Engineer: How does a nanobody grip a surface where positively charged side chains sit beside exposed greasy ones? That is the problem at this helix-and-loop site on an HPr family phosphocarrier protein from Anaerofustis.

The target sequence is: MIYSTTVKNETGIHARPAKVLVQEASKFVSDIKIKANDISVNCKSIMSVLALGATKGTNVEIDISGEDEKDAYNAIKYLFENNLNEPK

The starting nanobody, numbered sequentially rather than by an antibody scheme, is: DVQLVESGGGLVQPGGSLRLSCAYSGSFKNILIMDWYRQAPGKERELVAGIASEELGFADSTNYADSVKGRFTISRDSAKNTVYLQMNSLKPEDTAVYYCNAFDEVGGKPYTYWGQGTQVTVSS

Modelled complex:
Amino acid sequence: MIYSTTVKNETGIHARPAKVLVQEASKFVSDIKIKANDISVNCKSIMSVLALGATKGTNVEIDISGEDEKDAYNAIKYLFENNLNEPK
Amino acid sequence: DVQLVESGGGLVQPGGSLRLSCAYSGSFKNILIMDWYRQAPGKERELVAGIASEELGFADSTNYADSVKGRFTISRDSAKNTVYLQMNSLKPEDTAVYYCNAFDEVGGKPYTYWGQGTQVTVSS
Repeated sequence: MIYSTTVKNETGIHARPAKVLVQEASKFVSDIKIKANDISVNCKSIMSVLALGATKGTNVEIDISGEDEKDAYNAIKYLFENNLNEPK
Repeated sequence: DVQLVESGGGLVQPGGSLRLSCAYSGSFKNILIMDWYRQAPGKERELVAGIASEELGFADSTNYADSVKGRFTISRDSAKNTVYLQMNSLKPEDTAVYYCNAFDEVGGKPYTYWGQGTQVTVSS
């Protein structure tokens, strides 16, 4: 399953939003990759997520594949809809 | 496995100061993010302050809850495996159990650890 969105966080996916995303993704057994700036990385690794350089306005694609992929998709979608737990 | 031990809590008058310490030990590579949370009676646990390691591609960066900005300072001494929370100009609303939280990544997997908490009471 693929979830596509745009980074709305003012400072991008920096340390705290990255921690939030990685913690949630790690709850699932599915393989979860996040792609931005022509780089695709493990969404369960904070060092990898930060390496994306995903600034405000960056398009991201999250590729979720596994036995719990629907639950993982809904959880990741919810996080991005709530700005990775940052104020709008 | 990582263990966190908070200390430095106590009873203090309004306007007073306390310094909390969080010593971490055990099996870790490098703790990437250290946070202080607090939980007042009948309230949810809230983030107070955090410090992120320069290994995340930045100089050590700090963030604070609006309610404590200018009064609290988080700092880290990596040589002593300790994170501090200097709390100045304390108010009764700062009364809570303060918890240390550590976030690490080992082998591409995230791990989160909590201390047992230290009580801070601000009362005249």

Analyst: Every structure and binding verdict here comes from computation, not experiment. The starting nanobody has no reliable predicted placement on the target.

Engineer: What does E105→Q + G108→L + T112→D do in CDR3?

Analyst: It is expected to be a stronger binder and becomes the best design so far. A defined pose appears. Q105 hydrogen-bonds to the backbone of target K44 and I46 and rests against I46, while L108 covers target S45. D112 forms a salt bridge with target K19 and a hydrogen bond with Q23. Any of these mutations could be responsible.

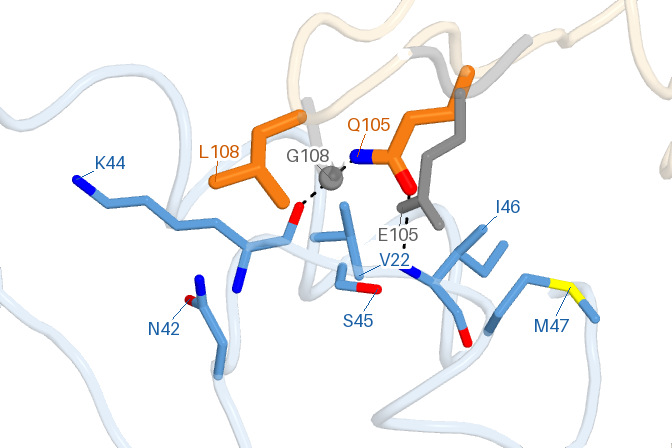
E105→Q and G108→L near target K44, S45 and I46, with old side chains gray, new ones orange and target residues blue. Here and below, any dashes link polar atoms that lie close in one sampled model; the discussion ignores those that don't recur across predictions.

Engineer: And L32→K + D35→G in CDR1, with I51→M in CDR2?

Analyst: The calculation strongly disfavors it, and no dependable pose remains. Beforehand, L32 lies against target I46 and M47, D35 pairs with target R16, and I51 grazes R16. Putting charge on a greasy patch and removing a salt bridge are both plausible costs.

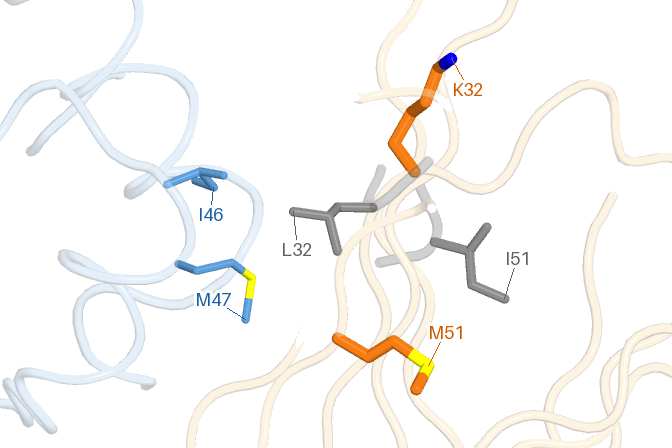
L32→K and I51→M beside target I46 and M47.

Engineer: What about D35→N + D112→T?

Analyst: That is expected to be a much weaker binder, with no settled placement. The mutations remove the negative charges facing target R16 and K19. Neutral polar side chains apparently cannot replace both.

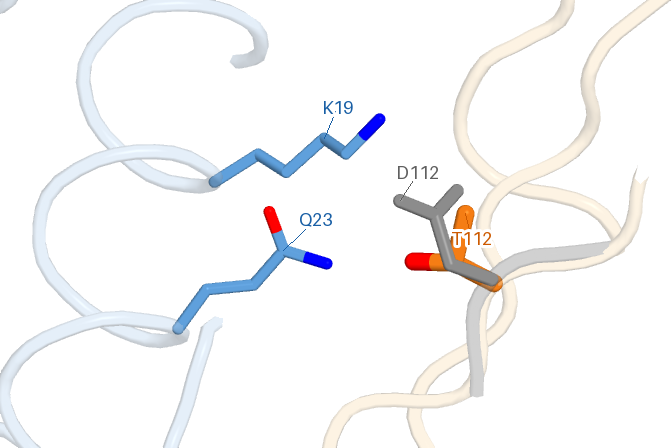
D112→T overlaid on the earlier pose, with target K19 and Q23.

Engineer: How does F103→Q fare alone, in CDR3?

Analyst: It is heavily disfavored by the calculation. F103 lies against target K19, Q23 and I46, and with glutamine the pose becomes uncertain. The ring probably supplies a broad nonpolar face that a flexible amide lacks.

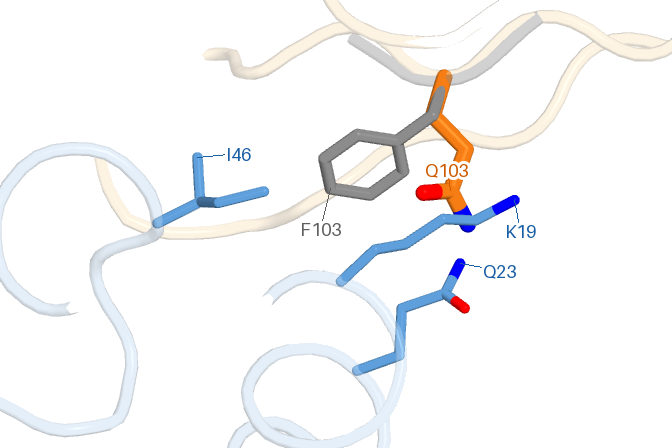
F103→Q overlaid on the earlier pose, with target K19, Q23 and I46.

Engineer: And A52→D in CDR2?

Analyst: The calculation favors it, so D52 is carried forward. Alanine only brushes target A15. Aspartate sits against it and hydrogen-bonds to target H14 and the R16 backbone. That seems to outweigh losing binder N63's contacts with R16 and the hydrogen bond from D112 to Q23.

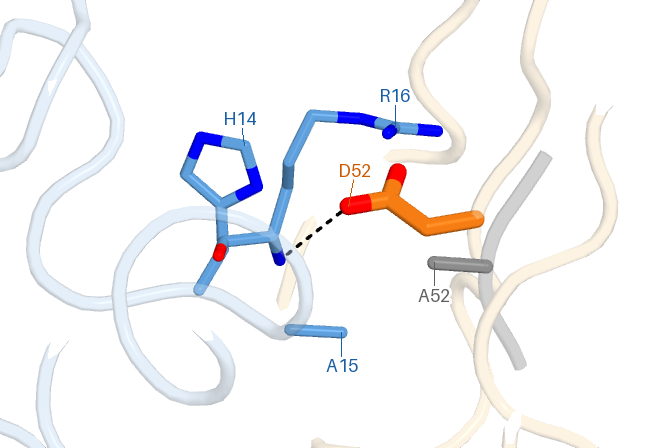
A52→D beside target H14, A15 and R16.

Engineer: What happens with L32→F + I33→L + F103→M?

Analyst: A far weaker binder is expected, without a trustworthy pose. In the best design so far, L32 meets target I46 and M47, I33 meets A15, R16 and K19, and F103 meets K19 and I46. All the replacements are hydrophobic, so shape likely matters too.

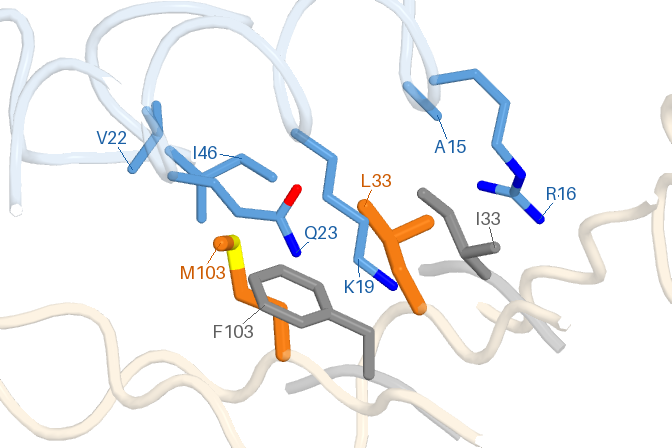
I33→L and F103→M near target A15, R16, K19 and I46.

Engineer: And N30→T + F58→L + F103→L, across the three CDRs?

Analyst: This design is strongly disfavored by the calculation and has no clear placement. Before the change, N30 skims target M47 and F58 leans on target L50. Losing the F103 ring is a suspect, though it is not isolated here.

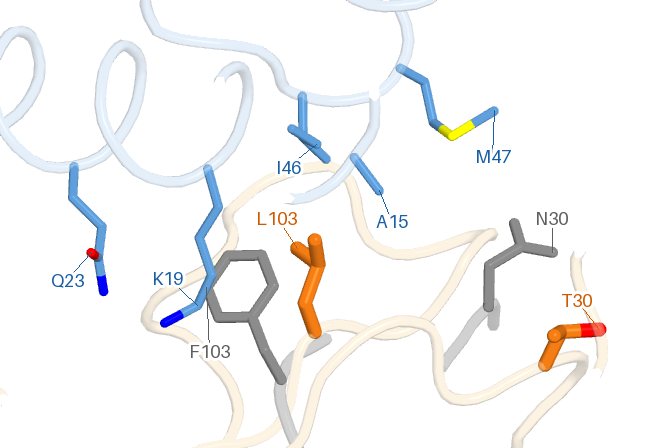
F103→L and N30→T near target K19, Q23, I46 and M47.

Engineer: How about I33→M in CDR1 + L56→I in CDR2?

Analyst: The pair is expected to give a stronger binder, now the best design so far. M33 keeps isoleucine's contacts with target A15, R16 and K19. I56 retains target L50 and also reaches M47. A closer nonpolar fit may explain the gain, but neither mutation can take sole credit.

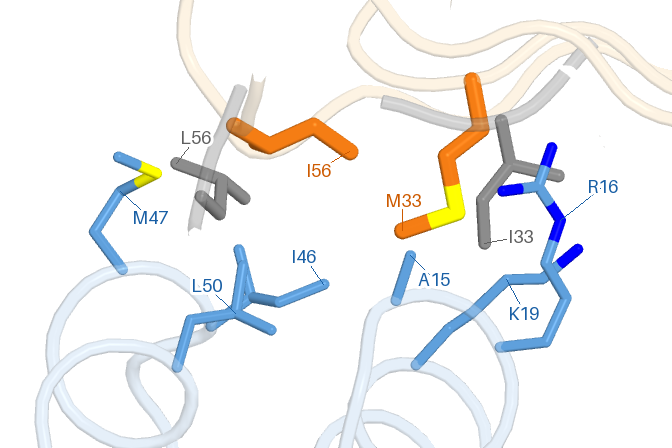
I33→M and L56→I near target A15, R16, K19, M47 and L50.

Engineer: What about M33→F + I56→L?

Analyst: The calculation disfavors that by a wide margin. Yet F33 keeps methionine's partners and adds target I46, while L56 touches M47 and L50 just as I56 does. The contacts do not explain the drop, and touching more of the target is evidently not enough.

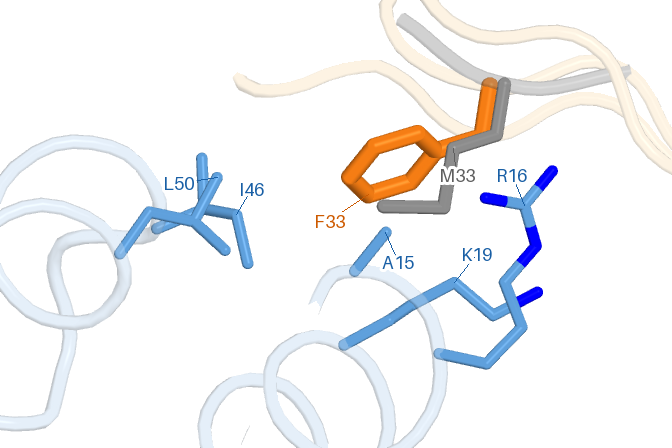
M33→F among target A15, R16, K19, I46 and L50.

Engineer: And D35→Y + N101→I + L108→K?

Analyst: It is expected to be a much weaker binder, with an unresolved pose. D35 can no longer form its salt bridge to target R16, and CDR3 loses the N101 amide that hydrogen-bonds to target K19. Lysine also replaces the leucine on S45, adding positive charge near an already basic surface.

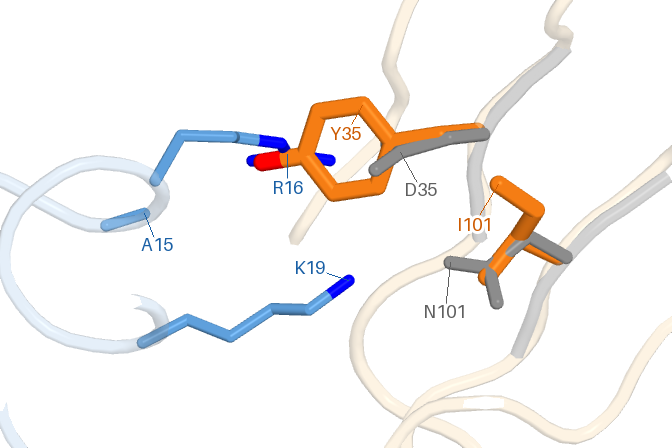
D35→Y and N101→I overlaid on the earlier pose, with target A15, R16 and K19.

Engineer: What of D35→Y + I56→M + L108→I?

Analyst: This too is strongly disfavored by the calculation, leaving no reliable pose. The side chains on target M47, L50 and S45 stay nonpolar, so I suspect the missing charge opposite R16. D35 never changes alone, however.

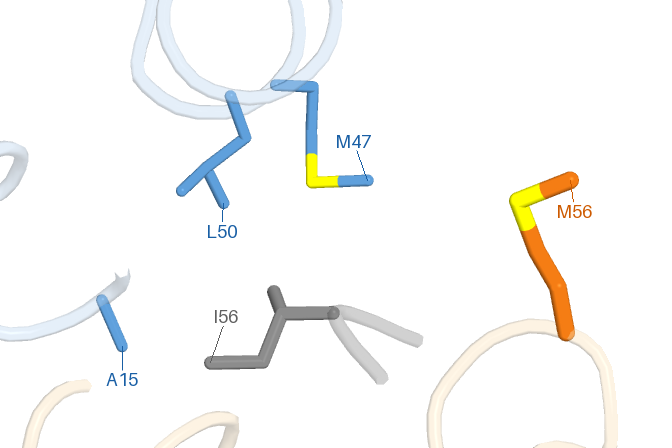
I56→M overlaid on the earlier pose, with target A15, M47 and L50.

Engineer: What does F103→I do by itself?

Analyst: Expect a far weaker binder, whose placement is uncertain. Isoleucine is greasy, but it apparently cannot span target K19, Q23 and I46 as the flat ring does. Together with the glutamine result, this suggests a need for size and shape as well as hydrophobicity.

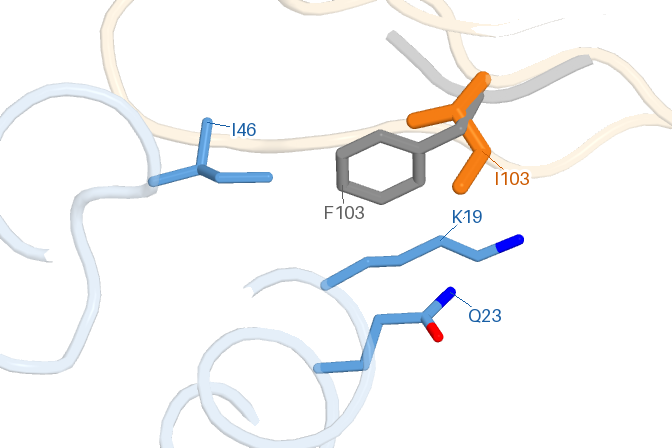
F103→I overlaid on the earlier pose, with target K19, Q23 and I46.

Engineer: And F58→G + Q105→N + L108→G?

Analyst: The calculation heavily disfavors it. The shorter N105 still touches target I46 but loses the hydrogen bonds to the K44 and I46 backbone. G108 merely skims K44 and S45, where leucine packs against S45. Position 58 has no stable contact either way by now, so lost reach in CDR3 is a plausible cause.

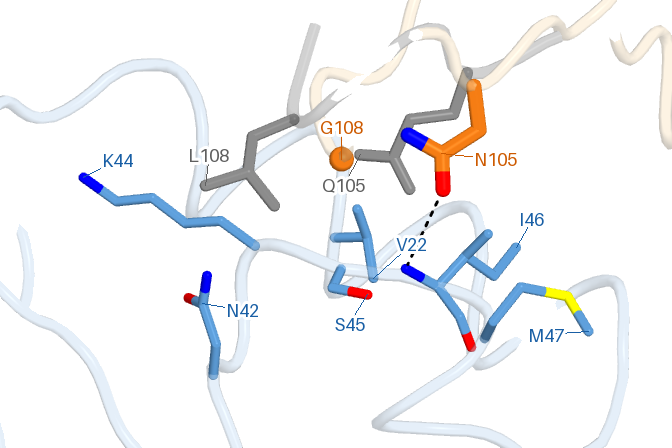
Q105→N and L108→G near target K44, S45 and I46.

Engineer: How does V106→I in CDR3 compare?

Analyst: Predicted binding is essentially unchanged, and V106 stays. Neither side chain holds a contact with the target, so the extra carbon probably has nothing to engage.

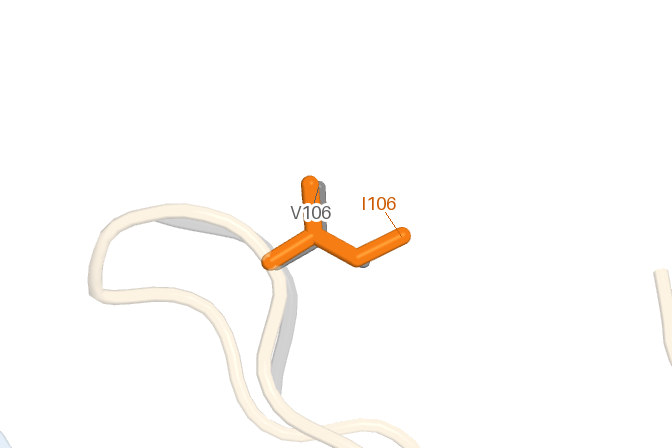
V106→I, with no target residue near enough to draw.

Engineer: What about E55→L in CDR2, with G107→R + Y111→T in CDR3?

Analyst: That is expected to be a much stronger binder, and all three mutations are kept. Position 55 only grazes target M47 before and after, and the others make no lasting contact. Elsewhere, binder P110 settles onto target Q23 while F103 leaves I46. The loops may rearrange, but these contacts do not account for so large a gain.

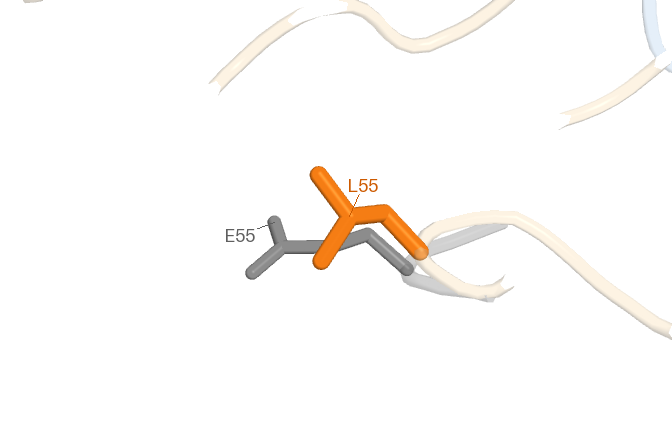
E55→L, with no target residue near enough to draw.

Engineer: And M33→I + L108→G?

Analyst: It is strongly disfavored by the calculation. I33 keeps the same target partners, but G108 lets go of S45. Binder M34 loses its backbone hydrogen bond to R16, and I56 leaves L50. F103 regains I46 and P110 reaches V22, apparently without compensating.

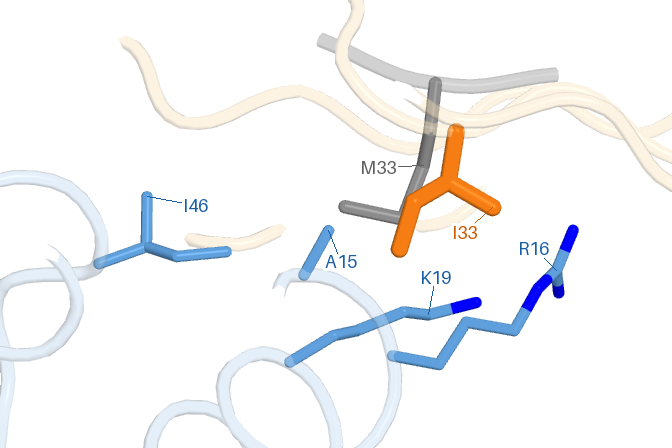
M33→I near target A15, R16, K19 and I46.

Engineer: What does D112→H do?

Analyst: A much weaker binder is expected, with no convincing pose. D112 pairs with target K19 and by this stage again hydrogen-bonds to Q23. Histidine is bulkier and lacks the negative charge, so this lone mutation supports a need for the carboxylate.

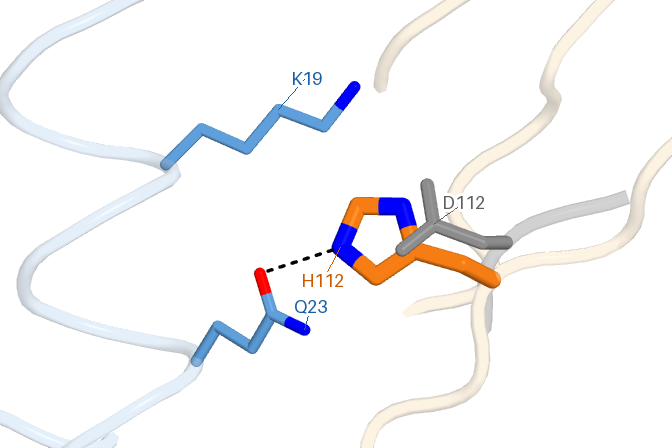
D112→H beside target K19 and Q23.

Engineer: And F103→I + L108→R?

Analyst: The calculation disfavors it sharply, and the placement is again unreliable. It removes the ring on target K19 and Q23 and the leucine on S45. F103→I is already damaging alone in an earlier design, so this says little about arginine.

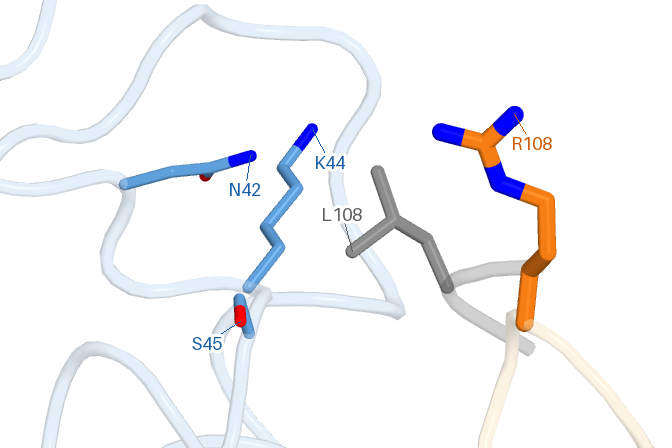
L108→R overlaid on the earlier pose, with target N42, K44 and S45.

Engineer: Which design comes out best overall?

Analyst: The one carrying E55→L + G107→R + Y111→T on top of E105→Q + G108→L + T112→D, A52→D and I33→M + L56→I. Its modelled interface is confident, and it is expected to be a far stronger binder than the start.

Its sequence is: DVQLVESGGGLVQPGGSLRLSCAYSGSFKNILMMDWYRQAPGKERELVAGIDSELIGFADSTNYADSVKGRFTISRDSAKNTVYLQMNSLKPEDTAVYYCNAFDQVRLKPTDYWGQGTQVTVSS

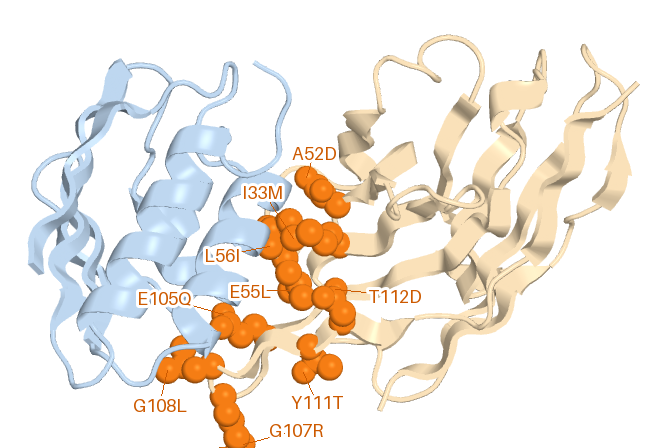
The final complex, with the target pale blue, the binder pale orange and side chains that differ from the start as orange spheres.

Engineer: So what does this target want from a binder?

Analyst: The predictions favor acidic partners for its basic residues. Binder D35 and D52 form salt bridges with target R16, backed by hydrogen bonds from the M34 and I51 backbones. D112 pairs with target K19 and hydrogen-bonds to Q23, while N101 also bonds to K19.

Around these, they favor well-fitted nonpolar side chains: the F103 ring on target K19 and Q23, M33 across A15, R16 and K19, I56 on L50, L108 on S45, and P110 on Q23 and S26. At binder position 105, glutamine has the reach to bond to the K44 and I46 backbone.

Single mutations give the firmest guidance: keep F103, D112 and D52. Combined mutations also argue, less directly, against removing the charge at 35, shortening 105 or 108, or pairing a ring at 33 with leucine at 56.